# Nanobody substitutions against a putative pterin-4-alpha-carbinolamine dehydratase

The target is a putative pterin-4-alpha-carbinolamine dehydratase from Phycisphaerae.

Target sequence: MPPEKLTSTQLQDALKTLPEWVEAGEAVQRTFQFKDFAASMMFVDQVAKYAEEVQHHPDIMIRYSRVTLTSSTHDSGGITQNDVALAKRADEIAASIPWPQPAPGSGAPPQPAAEAEPKPPEKAGSGKKKKGG

Starting nanobody binder, numbered sequentially along its chain: QVQLQESGGGLVQAGGSLRLSCAASGSLSRFDAYGWYRQAPGKEREFVATINNKDITNYADSVKGRFTISRDNAKNTVYLQMNSLKPEDTAVYYCAVVKVRSGTPSGGQPYWGQGTQVTVSS

Predicted starting complex, target first:
């Protein structure tokens, strides 16, 4: 049986927990911004793994550092819990992808910890080719 | 503001192992993702590994198979196990945590630790 199409109330409740997603016709949609193309592809790869696991696949549009996901359930003619679950998973995946640099003025200044060298090992010799651990 | 303290860095010969730890001053469960970045002299800070609160991990290609990120919420600590270290792994390693904010295009604003030096000699 195809999954049930969400009612308007169910969809509105789901979208409250997905503030970056919008309803676009019979689908939910979000565009993600990453640092570069490599980060976009990490995101897409993880989304693809989820989509294969649950057998529910979004449209994926890749424009360099931007990825747009559009999800709907064709057999149900609209948005279902599968689309909401995909949206939640995509947001979770995105949180683990390498972050863009902070906005100007809120940057993460490099810490010059090299000069202060936190407790270097006392030449324990643990760096030999053997894995002495 | 959260405080992050890295430890476990040091000098090691190529092929060796180190485990980095990042202790947070508050509960790690308040954040959405955790990670390690590194910065070599004269280079930009680069991604090493991330893990989120669903244990989804990502690794830079240069460290896959050699490095493992993990976390222990009971100890409010994030770890980086580094095996088969190479001279090119020499860098200051920074712990970072992220809280995803509404309205941010993707990811969130990271909070950074002080850094710990890792030096791999041939």
């Amino acid at each position: 049986m195809p999954p049930e199409k969400l009612t308007s109330t169910q969809l509105q409740d789901a979208l409250k927990t997905l503030p970056e997603w919008v309803e676009a016709g019979e689908a939910v949609q979000r565009t993600f911004q990453f640092k570069d193309f490599a980060a976009s592809m990490m995101f897409v790869d993880q989304v693809a793994k989820y989509a294969e696991e649950v057998q529910h696949h979004p449209d994926i549009m890749i424009r360099y550092s931007r990825v747009t996901l559009t999800s709907s359930t064709h057999d149900s003619g609209g948005i279902t819990q599968n689309d909401v679950a995909l949206a939640k998973r995509a947001d979770e995946i995105a949180a683990s992808i390498p972050w863009p640099q902070p906005a100007p003025g809120s940057g993460a200044p490099p810490q010059p910890a090299a000069e202060a060298e936190p407790k270097p090992p006392e030449k324990a010799g643990s760096g030999k080719k053997k894995k002495g651990g | 503001q959260v405080q992050l303290q890295e430890s476990g860095g040091g000098l090691v010969q190529a092929g060796g192992s180190l485990r980095l730890s990042c202790a947070a001053s508050g509960s790690l469960s308040r954040f959405d993702a955790y990670g390690w970045y590194r910065q070599a002299p004269g280079k930009e800070r680069e991604f090493v590994a991330t893990i989120n609160n669903k244990d989804i991990t990502n690794y830079a290609d240069s460290v896959k198979g050699r490095f493992t990120i993990s976390r222990d919420n009971a100890k409010n600590t994030v770890y980086l196990q580094m095996n088969s270290l190479k001279p090119e792994d020499t860098a200051v390693y920074y712990c970072a945590v992220v809280k995803v904010r509404s309205g941010t295009p993707s990811g969130g604003q990271p909070y950074w630790g002080q850094g710990t030096q890792v030096t791999v000699s041939s």

All structures, and all verdicts on whether a change strengthens, weakens or maintains binding, come from computation rather than measurement.

## Round 1: S102→N and G107→D

Both substitutions lie in the binder's CDR3, where S102 grazes target P19 and E20, and G107 lightly brushes target A94 and W99. The pair is predicted to be harmful, and the starting design remains the running best. The variant has no reliable docked position, and this round alone cannot tell which substitution is responsible.

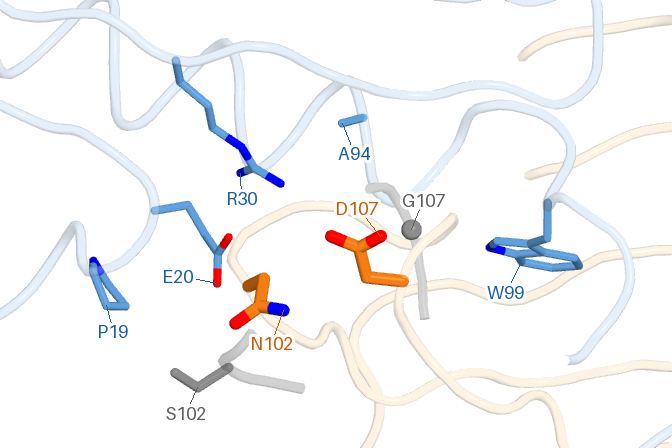
S102→N and G107→D near target P19, E20, A94 and W99, with old side chains in gray, new ones in orange and target residues in blue. These views use one predicted model apiece and draw its polar contacts as dashes; the description keeps to bonds found in a majority of the models.

## Round 2: I56→R and V98→T

Binder I56, in CDR2, rests against target R89 and I93, while V98, in CDR3, lies against target W99. This variant ranks far lower, and its placement on the target is uncertain. Either change could be costly: arginine may bring a positive charge close to target R89, and threonine puts a hydroxyl where a methyl suited the tryptophan ring.

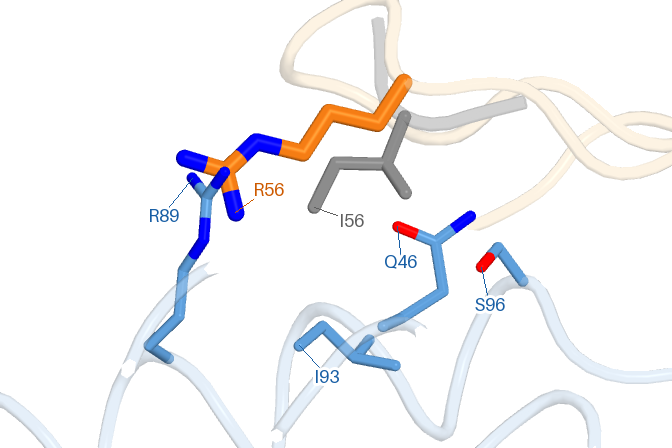
I56→R with target Q46, R89, I93 and S96.

## Round 3: S102→N

The CDR3 substitution at S102, on the fringe of target P19 and E20, now comes by itself. It ranks lower, again without a dependable binding geometry. Asparagine here is therefore enough to hurt the prediction and could account for round 1, although the serine's faint contacts do not explain why.

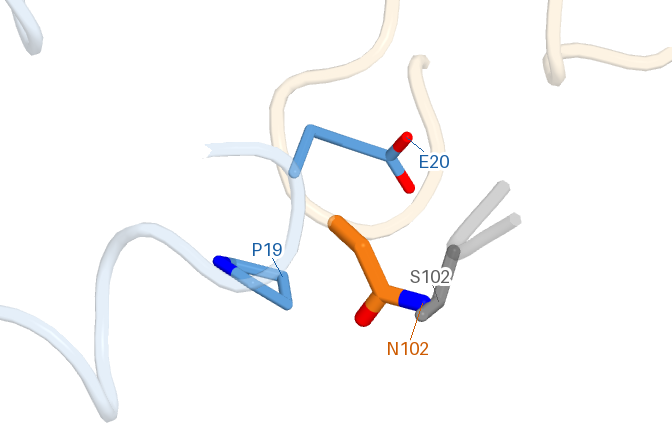
S102→N beside target P19 and E20.

## Round 4: T57→P and R101→Y

In CDR2, binder T57 hydrogen-bonds through its backbone to target Q46. R101, in CDR3, has no consistent partner on the target. Together the substitutions are predicted to be very harmful, and no convincing complex emerges. Proline lacks a backbone NH and restricts the chain, so it may disrupt the link to Q46, but the tyrosine could also contribute.

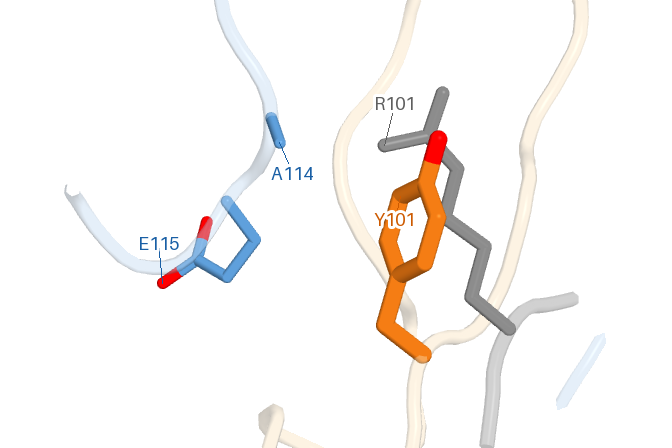
R101→Y with target A114 and E115.

## Round 5: V98→R

Binder V98, the CDR3 valine against target W99, becomes a long, charged residue. The design ranks lower and cannot be placed with confidence. Arginine can stack on tryptophan, but this spot may be too confined for it. Both replacements of V98 so far add polarity, which suggests a preference for a compact hydrophobic side chain.

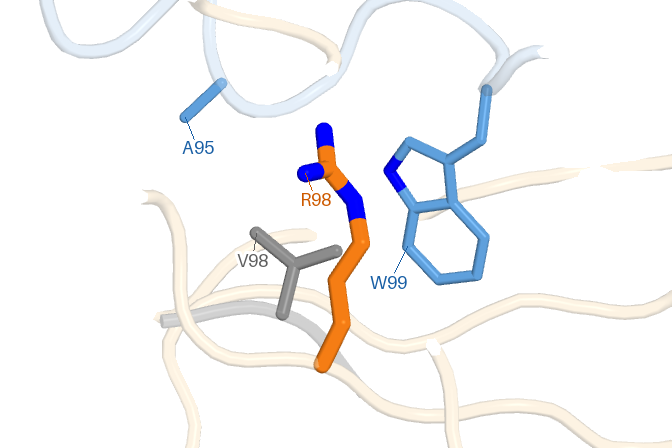
V98→R next to target A95 and W99.

## Round 6: V100→L

V100 in the binder's CDR3 sits against A95 on a target helix. Leucine is predicted to be harmful, leaving the docking unresolved. Both residues are hydrophobic, so shape is the likelier issue: leucine reaches farther and branches later, which may fit poorly against the small alanine.

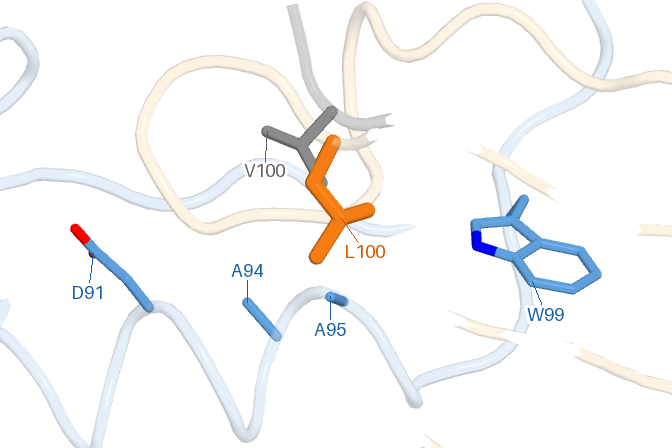
V100→L near target D91, A94, A95 and W99.

## Round 7: T104→S and S106→F

Within CDR3, binder T104 makes no lasting target contact, whereas S106 touches target F32 and hydrogen-bonds to the backbone of target Q33. The double substitution ranks lower, so the starting design is still the running best.

The new S104 just reaches target R30, and F106 lies against target F34 and P100. The binder also shifts, and its A96 loses contact with target W99. The bulky ring may win local packing at the expense of the fit around W99, though the two substitutions are not separated.

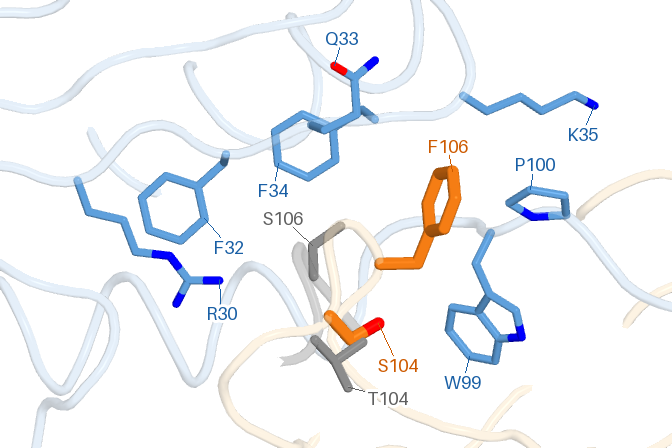
T104→S and S106→F with target R30, F32, Q33, F34, W99 and P100.

## Round 8: N52→T and S106→I

Binder N52, in CDR2, hydrogen-bonds to the backbone of target E92 and touches target S96. In CDR3, S106 has its contacts with target F32 and Q33. The combination is predicted to be helpful, and both substitutions enter the running best.

The binder settles in a new position, with T52 against target A95 and S96 and I106 against target F34. Two hydrogen bonds give way to packing, which suggests that compact, branched side chains suit these surfaces. Unlike in round 7, F34 is reached without losing the contact between binder A96 and target W99. Neither substitution can be credited individually.

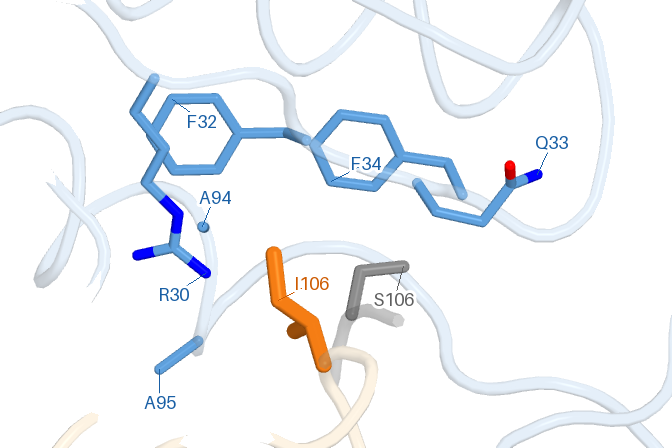
S106→I among target R30, F32, Q33, F34, A94 and A95.

## Round 9: K54→N

Binder K54, in CDR2, lies alongside target E92. With asparagine there, the design ranks lower than the running best from round 8. N54 still touches E92, but the binder moves. A long, positive side chain probably complements the glutamate better than a short, neutral one.

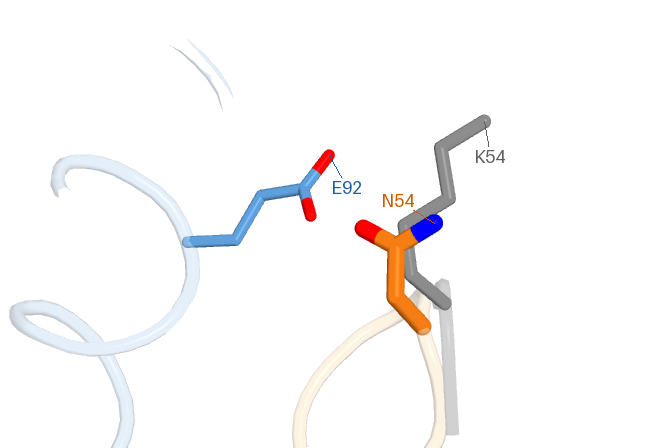
K54→N beside target E92.

## Round 10: G103→R and T104→K

Neither G103 nor T104 in the binder's CDR3 holds a steady target contact in the running best. Making both positively charged is predicted to be harmful. In the shifted complex, R103 forms a hydrogen bond from its backbone to target E20, while K104 finds no regular partner. The contacts do not explain the decline, but losing glycine's flexibility or crowding like charges into the loop might.

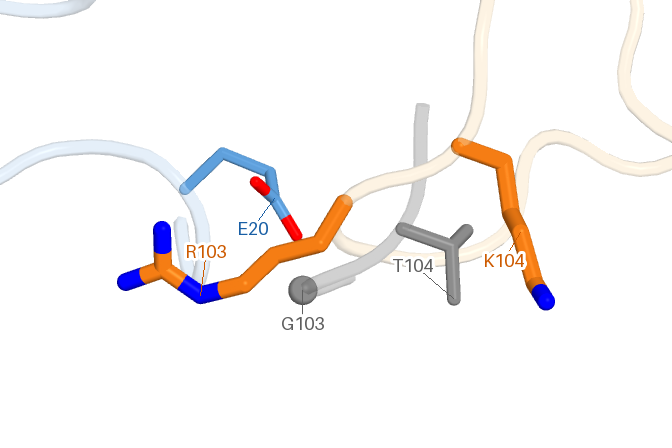
G103→R and T104→K with target E20.

## Round 11: N58→I

Binder N58, in CDR2, touches target M42 and S96 and hydrogen-bonds to target Q46 and S96. The isoleucine variant ranks far lower and has no trustworthy docked arrangement. Asparagine's amide can both donate and accept hydrogen bonds, bridging two helical stretches of the target. Isoleucine can do neither, and any packing it offers M42 apparently fails to compensate.

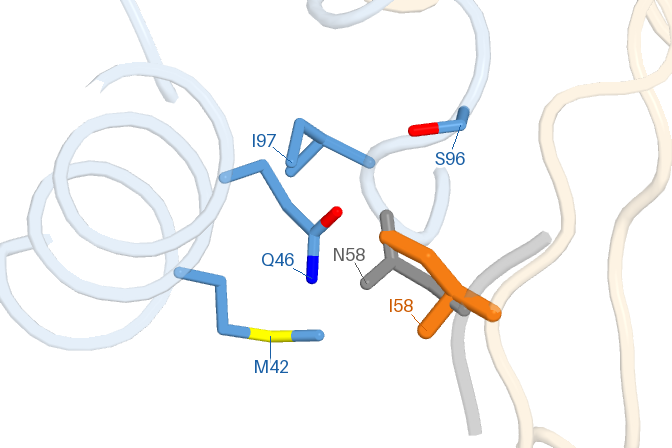
N58→I surrounded by target M42, Q46, S96 and I97.

## Round 12: A33→V

A33, in the binder's CDR1, nestles against target A95 and W99. Valine is predicted to be very harmful. It touches the same two residues, but the binder is displaced. The likely reading is that alanine already fills the space, so two extra methyl groups force a poorer overall fit.

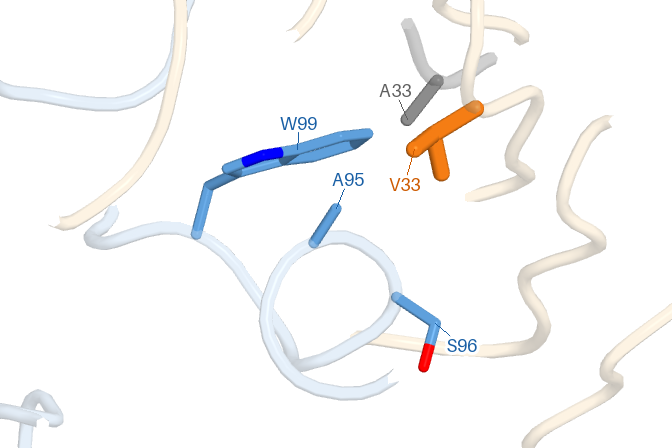
A33→V facing target A95, S96 and W99.

## Round 13: V97→K and P110→L

Both positions belong to the binder's CDR3: V97 has only marginal contact with target W99, and P110 rests directly on it. The variant ranks far lower, with no well-defined complex. Leucine gives up a rigid ring that suits tryptophan packing, and lysine adds charge at the loop's base. Either could unsettle the surface that receives W99.

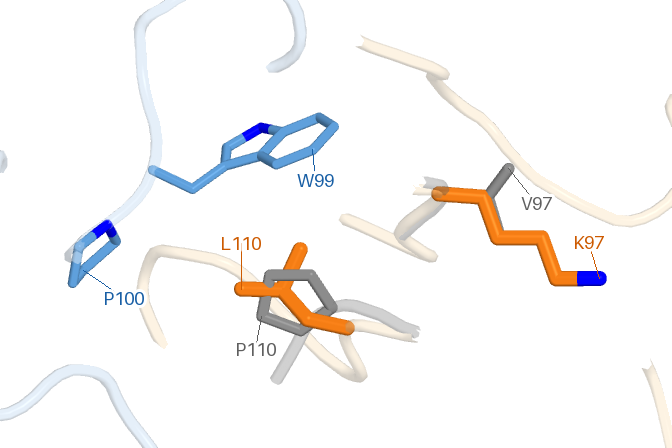
V97→K and P110→L near target W99 and P100.

## Round 14: T52→P and Y111→F

Binder T52, in CDR2, meets target A95 and S96, while Y111, in CDR3, touches target P112. These substitutions are predicted to be very harmful, and the binder's position becomes uncertain. Proline may distort CDR2 where it meets the helix. That seems more disruptive than removing tyrosine's hydroxyl, but neither change is tested alone.

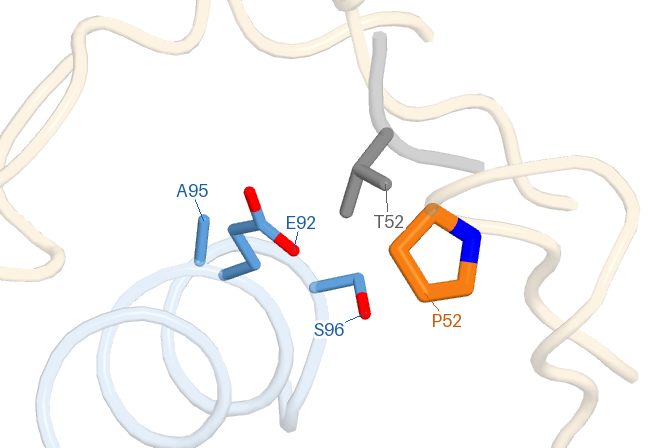
T52→P against target E92, A95 and S96.

## Round 15: G107→D

Binder G107, in CDR3, has no persistent target contact in the running best, which carries T52 and I106. With aspartate, the design ranks far higher and becomes the new running best.

D107 has no persistent contact either. Instead, the binder repositions: its S102 now rests on target E20, and its G103 forms a backbone-to-backbone hydrogen bond with target A95. The benefit is probably indirect, with aspartate limiting the loop to a more suitable shape. In round 1, the same substitution came with S102→N and without T52 and I106, so an unfavorable partner or a different background may have hidden its value.

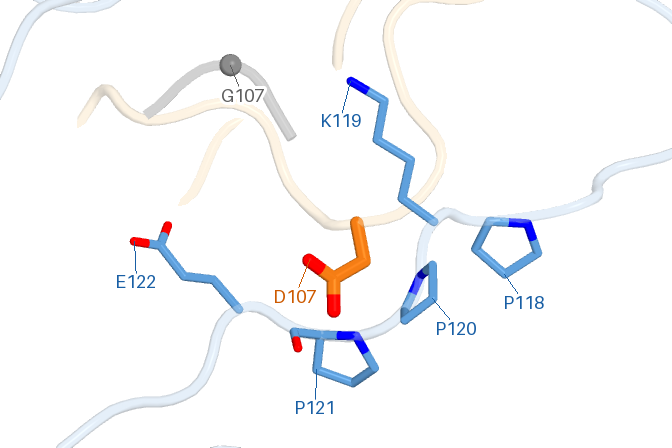
G107→D with the target stretch from P118 to E122.

## Round 16: Y34→I and T57→S

Binder Y34, in CDR1, only skims target W99, and T57, in CDR2, makes its backbone hydrogen bond to target Q46. The pair ranks far lower, and the running best is unchanged.

I34 and S57 preserve those contacts, yet the binder shifts and the bond between its G103 and target A95 disappears. One or both original side chains may support the loops from within the nanobody, a role that target contacts alone would miss.

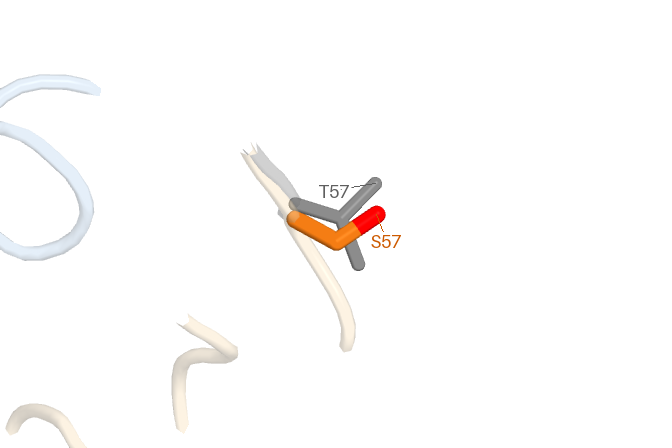
T57→S, with no target residue close enough to be drawn.

## The resulting design

The overall best is the round 15 design, carrying N52→T, S106→I and G107→D. It ranks far higher than the start, and its interface is predicted with confidence.

Final sequence: QVQLQESGGGLVQAGGSLRLSCAASGSLSRFDAYGWYRQAPGKEREFVATITNKDITNYADSVKGRFTISRDNAKNTVYLQMNSLKPEDTAVYYCAVVKVRSGTPIDGQPYWGQGTQVTVSS

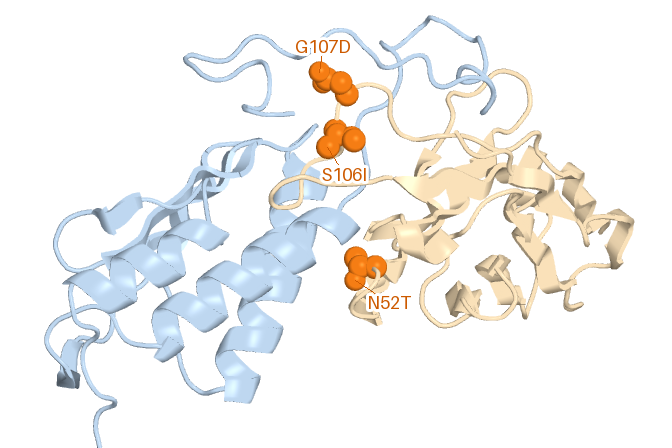
The whole final complex, with the target in pale blue, the binder in pale orange and side chains that differ from the start as orange spheres.

## What this target wants from a binder

The predictions favor a close-fitting, largely hydrophobic cradle for target W99, formed by binder A33, Y37, T50, A96, V98, P105 and P110. Binder Y37 and T50 also hydrogen-bond to the target backbone at W99 and S96, respectively, and framework F47 covers target M42 and P98. Around target A95 and W99, modest side chains do best: alanine at binder position 33 and valine at 98 and 100.

Along the target helices, the favored CDR2 has a compact threonine at 52, a positive lysine at 54 beside target E92, and a hydrophobic isoleucine at 56 against target R89 and I93. It keeps the backbone bond from 57 to target Q46 and an amide at 58 linking target Q46 and S96. The evidence for 52, 56 and 57 comes only from paired substitutions.

In CDR3, the predictions favor serine at 102, glycine at 103 and aspartate at 107, which appear to help the loop reach target E20 and A95. Isoleucine at 106 is supported only together with T52.

The predictions argue against extra bulk at 33 or 100, arginine at 98, asparagine at 54 or 102, and loss of the hydrogen bonds at 58. Variants with proline in CDR2 or added positive charge in CDR3 also rank lower, though mostly with a second substitution present.